# Shaping a helical minibinder for a WXG100 protein

The target is a WXG100 family type VII secretion protein from *Thermomonospora echinospora*, possibly one domain of the full protein. Its binding site runs along helices and an adjoining loop, mixing nonpolar side chains with charged ones. The binder is a 79-residue minibinder with two helices.

Target sequence: MLELHGKVLMDAATDLLGRKGELSRELSLAVSALNGLGAFWGGDEAGQAFYTGQGGGGGYQTRSQAIVTEIEAIIDGYEKTALGLQQMSRNTDQANWNVVISLPKVSK

Starting binder: MKILELIDKVFDASEDIDELIDVIVAIYERKKDEGDDDDEKFIKRLEKIIKAFRILGSLDEIEEEEIEKLSKVLDENDL

Backbone model:
């Protein structure tokens, strides 16, 4: 069978897990820095408009939380994909190609 | 495809980050031009926030490279 396929799949899984780890670290550092600043926008009318949003638009609070959630979903997607590649690699060693790669949720 | 869904999430996150950075940079530049001493700490905090989101805002370039590698692996294994 194809020794190259199994190793290539395992190497790809390792790369994704590495990228998952780096993105997790980058997100943690950014969140830590933001939390360390506290309520940097202040309590005046302009600061509150920035934080909560003006009119029907999303402000800093909603936008920053959405970004964190989106990146967390990417991190989870990398992990799930890497696990699928590892299983694919093991199945290649058994000359049986029966792996489904899936993401945790369908999103738009 | 599931991989295309991951790519879409990366681009959506990168776009949302860029939009937020643009708003924060506009506020930062306006406050710097005003030169009010009472705003010095606020301005320095905005600099830190911009740096934090710019690190995250490189997602599309880095993650595109990783996803391209994955696509090549799948093609080479007939998936």
């Amino acid at each position: 069978m194809l020794e190259l396929h199994g190793k290539v799949l395992m190497d790809a899984a390792t790369d994704l897990l590495g990228r998952k780890g780096e993105l997790s670290r980058e997100l943690s550092l950014a969140v830590s820095a933001l939390n360390g600043l506290g309520a940097f926008w202040g309590g005046d009318e302009a600061g509150q408009a920035f934080y909560t949003g003006q009119g029907g638009g999303g402000g800093y609070q909603t936008r920053s939380q959405a970004i964190v959630t989106e990146i967390e979903a990417i991190i989870d997607g990398y992990e799930k994909t890497a696990l699928g590649l590892q299983q694919m690699s093991r199945n290649t060693d058994q000359a049986n190609w029966n792996v489904v790669i899936s993401l945790p949720k369908v999103s738009k | 495809m599931k991989i295309l869904e991951l790519i879409d999430k990366v681009f959506d996150a990168s776009e949302d980050i860029d939009e937020l950075i643009d708003v924060i940079v506009a506020i930062y530049e306006r406050k710097k031009d005003e030169g009010d001493d009472d705003d010095e700490k606020f301005i320095k905090r905005l600099e830190k926030i911009i740096k934090a989101f710019r690190i995250l805002g490189s997602l599309d370039e880095i993650e595109e490279e990783e996803i391209e590698k994955l696509s090549k692996v799948l093609d080479e294994n007939d998936l």

All structures and binding effects here are computed rather than measured, and they may be mistaken. Each mutant is built from, and compared with, the best design so far, called the incumbent.

## The end of the first helix

I27F is predicted to make binding stronger. The binder's isoleucine touches only F50 of the target, whereas phenylalanine also reaches W41, A46 and G47. The broad ring probably covers this nonpolar patch more fully, and the mutant becomes the incumbent.

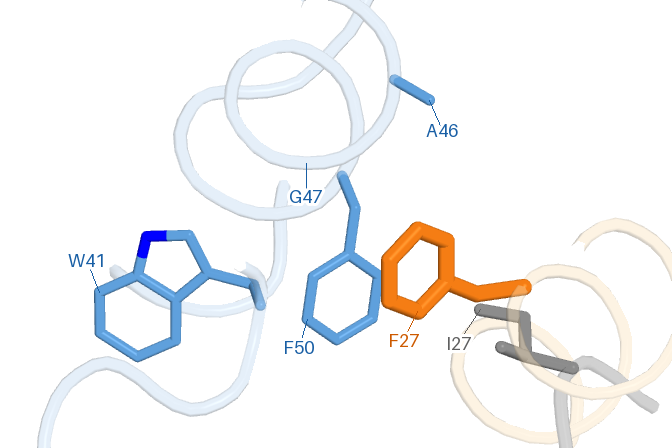
I27F beside target W41, A46, G47 and F50, with the old side chain gray, the new one orange and target residues blue. In every panel, a dashed line is a polar contact in that particular model; only those that persist from model to model count as bonds in the text.

## The second helix near target R19

In silico, the E66P mutant's affinity is on par with the incumbent's. Proline lies against the target's R19, as glutamate does. It carries no charge and usually strains a helix, yet the model shows no net cost. The incumbent stays.

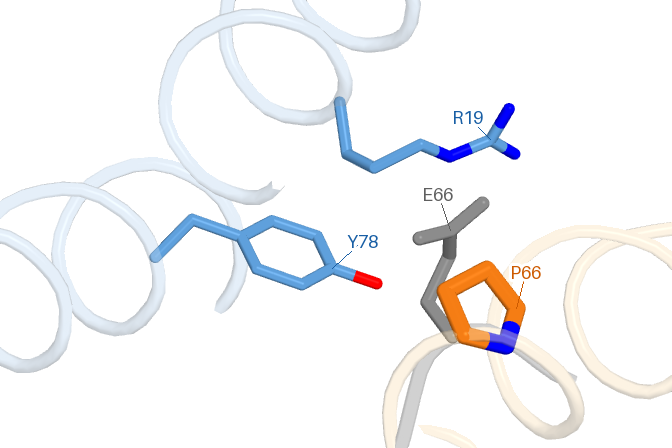
E66P with target R19 and Y78.

The pair I62Y and L79V is neutral for predicted binding. At binder position 62, a glancing contact with the target's R19 gives way to hydrogen bonds with R19 and E22. The shorter valine keeps target M88 but loses L9. Gain and loss may cancel, or both may matter little; neither replacement is kept.

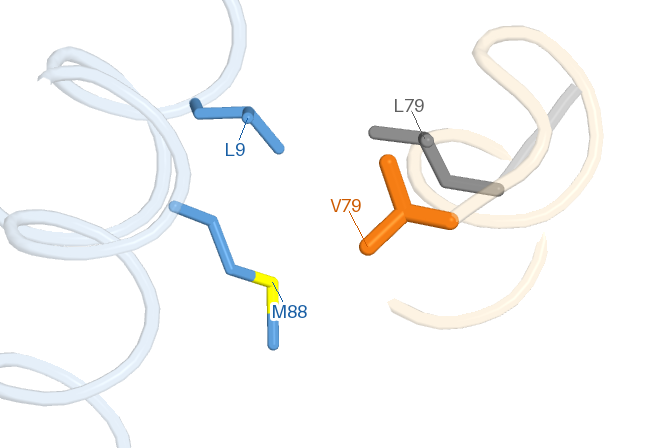
L79V with target L9 and M88.

## The flanks of the first helix

Here R30K keeps computed binding steady and is not adopted. Arginine rests against the target's A46, which lysine only grazes, so that contact appears to contribute little.

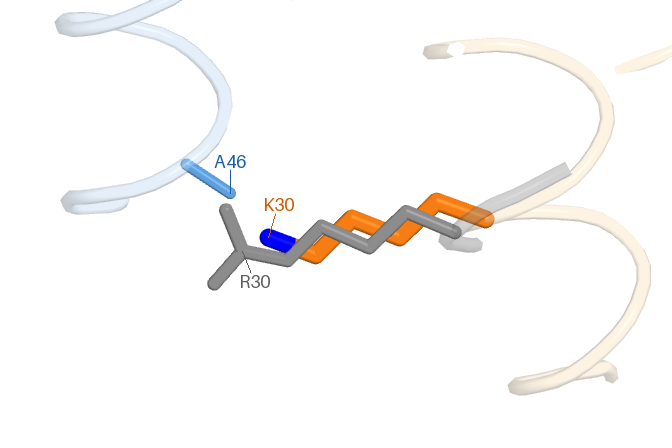
R30K with target A46.

K31L is predicted to make binding weaker. Lysine forms a salt bridge with the target's D44, while leucine finds no lasting partner. Losing the charge pair is the likely cost, and the binder retains K31.

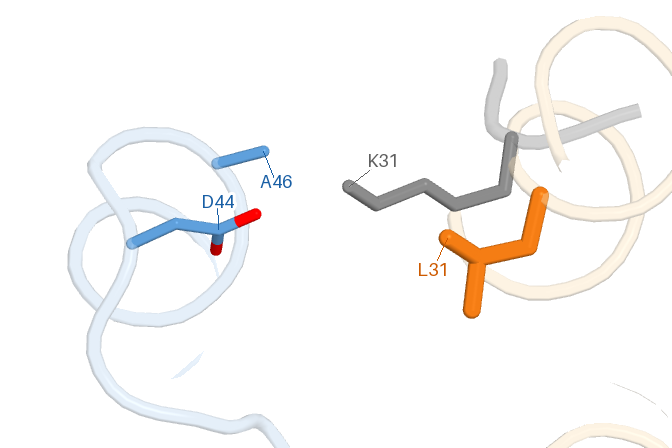
K31L with target D44 and A46.

With K9L and S71K, modelled affinity matches the incumbent's. Leucine keeps lysine's contact with target A73 but loses I74, and neither residue at binder position 71 engages the target steadily. The positive charge at position 9 seems dispensable, though neither replacement is carried forward.

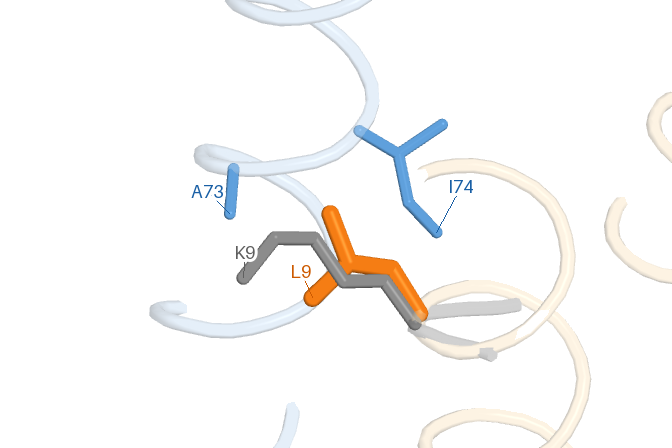
K9L with target A73 and I74.

F11Y with I24V is neutral for predicted binding, leaving the incumbent in place. Neither ring at binder position 11 makes steady contact. Valine, like isoleucine, touches the target's F50 and Y60, which suggests that a slightly smaller nonpolar group suffices.

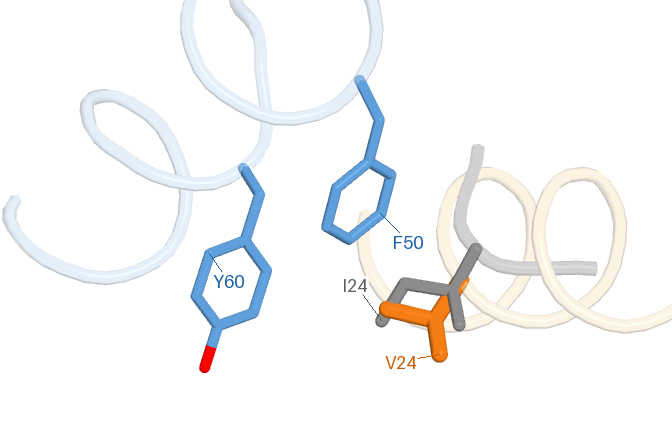
I24V with target F50 and Y60.

## Around target F50 and Y78

Here F27V and E63F together lower computed binding and are discarded. Valine reaches only the target's F50, giving up W41, A46 and G47. At binder position 63, phenylalanine touches target L23 and Y78 but lacks glutamate's hydrogen bond to Y78. The shrinkage at position 27 fits the earlier gain from a ring there, although either replacement could contribute.

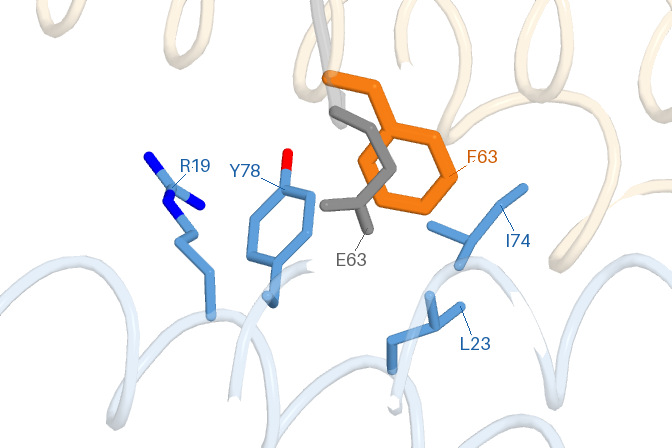
E63F with target R19, L23, I74 and Y78.

K2M with E63G is predicted to make binding much stronger, and this mutant becomes the incumbent. Binder position 2 has no steady target contact before or after. Glycine gives up the hydrogen bond to the target's Y78 and merely brushes Y78 and R19. Elsewhere, binder I55 and L56 gain contact with target E26, and binder L74 with target L85. Removing a side chain may let the second helix settle better, but the two replacements are not tested separately.

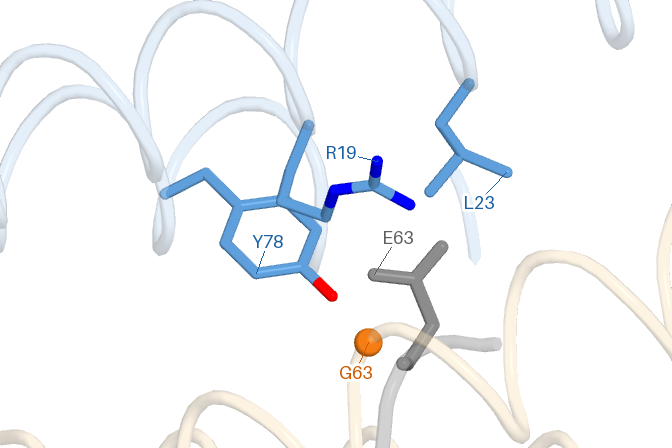
E63G with target R19, L23 and Y78.

In silico, affinity falls far below the incumbent's with K9D and E66F, so both are dropped. Aspartate, like lysine, hardly touches the target, but it reverses the charge. Phenylalanine trades a salt bridge to target R19 for contact with A12 and D15. Since proline is tolerated at binder position 66, losing glutamate alone is a doubtful explanation, and the contacts do not settle the cause.

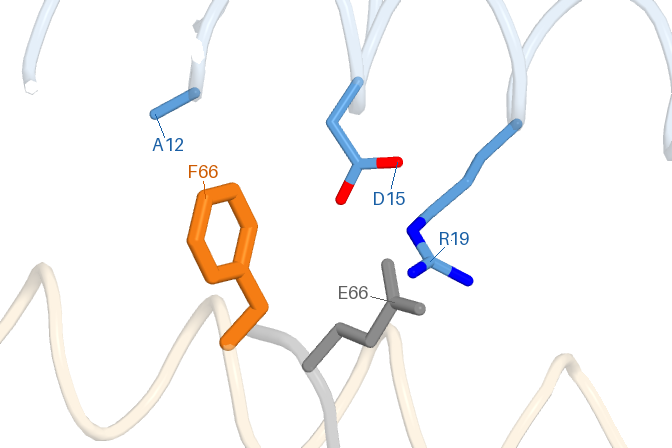
E66F with target A12, D15 and R19.

## Along the nonpolar face

L20H is unfavorable for predicted binding and is not kept. Histidine retains leucine's neighbors, target Y60, R63, S64 and I67, and adds hydrogen bonds to R63 and S64. However, binder F27 loses contact with target W41. Burying a polar ring probably costs more than the new bonds repay.

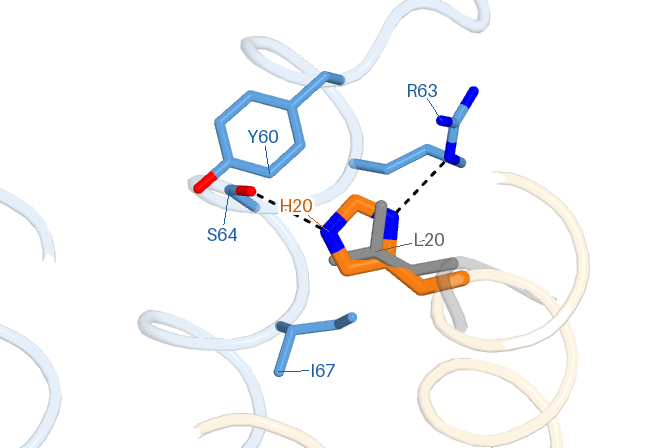
L20H with target Y60, R63, S64 and I67.

Here L6N and L70R sharply lower computed binding. The binder's L6 sits against target I74, G77 and Y78, which asparagine scarcely reaches. Its L70 touches target L16, whereas arginine makes no stable contact. Both replacements put polar groups where leucine covers nonpolar surface, so either could be responsible, and both leucines stay.

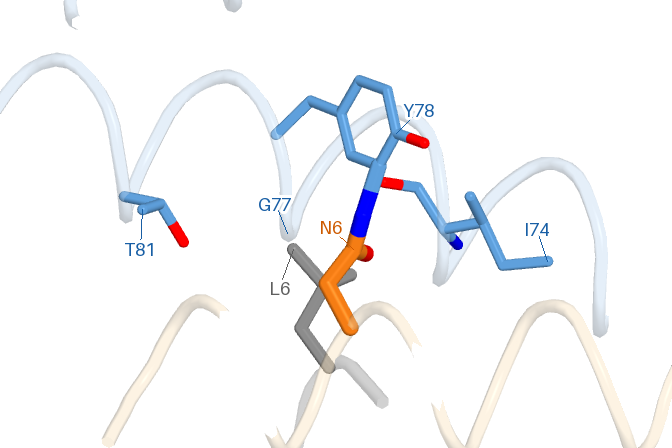
L6N with target I74, G77, Y78 and T81.

## The two ends of the interface

R30Y is predicted to make binding much weaker and is rejected. Tyrosine still touches the target's A46, but the binder shifts, and its distant L6 loses target I74, G77 and Y78. Given that lysine is tolerated, this position may suit a flexible, positive side chain better than a rigid ring.

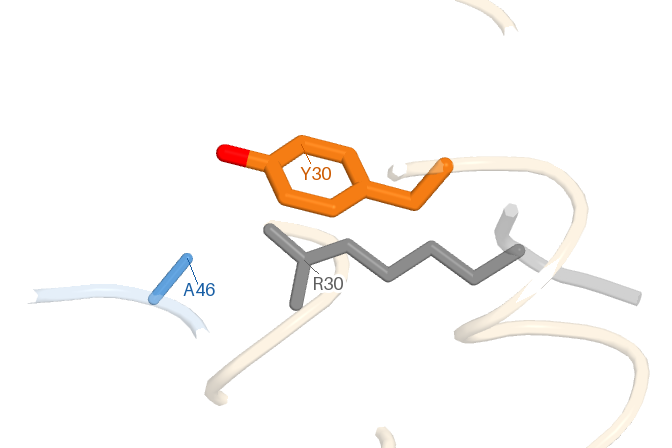
R30Y with target A46.

The modelled affinity of the mutant carrying G63D and L74I declines steeply relative to the incumbent's. Aspartate adds a salt bridge to target R19 and a hydrogen bond to Y78, while isoleucine loosens leucine's contact with target L85. The result fits a preference for glycine at binder position 63, but poorer packing at position 74 could also explain it. Neither replacement survives.

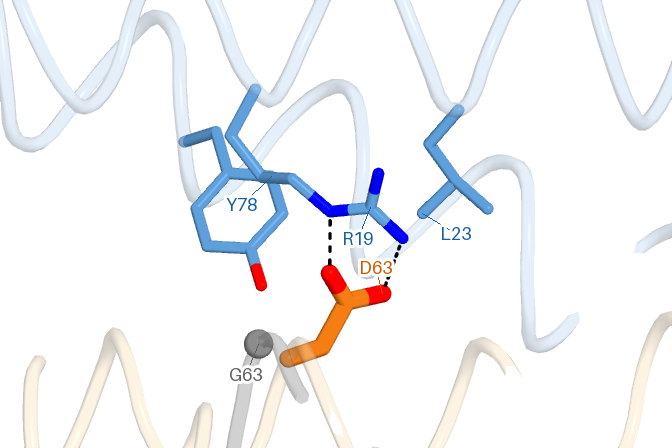
G63D with target R19, L23 and Y78.

## The inner face of the second helix

I49A with I67L is favorable for predicted binding and gives a new incumbent. Alanine keeps the target's F40 but releases L34 and L37, which now meet binder A52 and K48, respectively. Leucine at binder position 67 keeps target Y78 and adds L16. Closer seating, extra nonpolar contact and the greater helix propensity of both new residues are all plausible causes, and neither replacement can take sole credit.

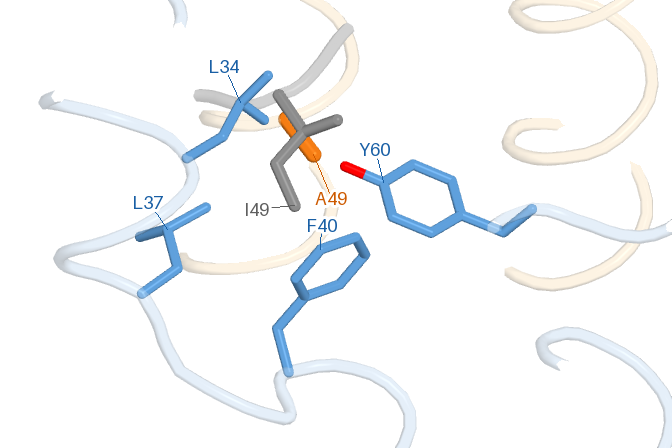
I49A with target L34, L37, F40 and Y60.

Here E19Y and A52M keep computed binding steady and are set aside. Tyrosine exchanges a salt bridge with target R63 for packing against it. Methionine adds target A33 to alanine's contacts with A30 and L34, so there appears to be room for a longer side chain.

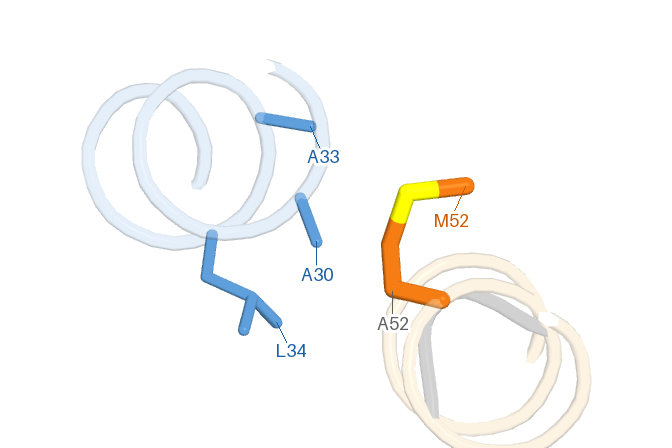
A52M with target A30, A33 and L34.

F53Y with E66Y is expected to make binding no different, so the incumbent stands. At binder position 53, tyrosine preserves the packing on target L34, Y60 and I67 and adds a hydrogen bond to Y60. At position 66, it exchanges the salt bridge to target R19 for a hydrogen bond to D15 and packing on D15, L16 and R19. A ring at position 66 is therefore not necessarily harmful.

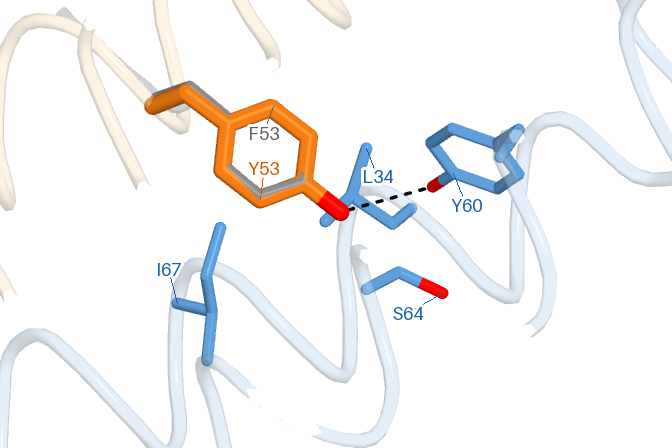
F53Y with target L34, Y60, S64 and I67.

In silico, the L59Y mutant's affinity is level with the incumbent's, and it is not adopted. Leucine touches target E22, L23 and E26, while tyrosine keeps only E26. A new backbone hydrogen bond from binder M1 to target T81 may offset the lost packing.

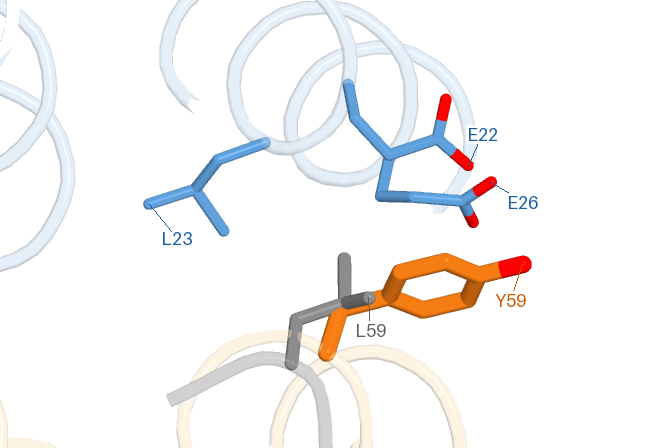
L59Y with target E22, L23 and E26.

## What the target asks of a binder

The best design carries K2M, I27F, I49A, E63G and I67L. Its interface is modelled with confidence, and its predicted binding is far stronger than the starting binder's.

Final binder: MMILELIDKVFDASEDIDELIDVIVAFYERKKDEGDDDDEKFIKRLEKAIKAFRILGSLDEIGEEELEKLSKVLDENDL

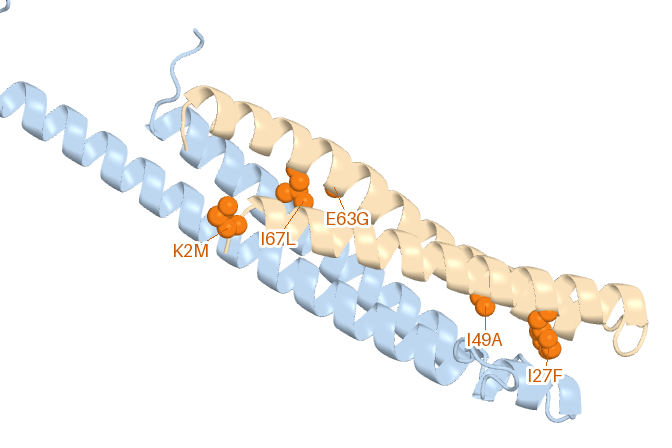
The final complex, with the target pale blue, the binder pale orange and side chains that differ from the start as orange spheres.

The predictions favor nonpolar contact along both binder helices. On the first, single replacements support an aromatic ring at position 27 for the target's W41 and F50 patch, leucine at 20 beside target Y60 and I67, and lysine at 31 opposite target D44.

Paired replacements suggest, less firmly, leucines at binder positions 6, 67, 70 and 74 for the surface around target L16, Y78 and L85, with alanine at 49 and glycine at 63. Binder positions 19, 24, 52, 53, 59 and 66 contact the target but tolerate some variation.

The predictions disfavor polar replacements for the packing leucines, tyrosine at binder position 30, loss of the charge at 31 and possibly aspartate at 9 or 63. No mutant whose new side chains add hydrogen bonds to the target improves on its incumbent, so fit and nonpolar coverage appear to be the better guides.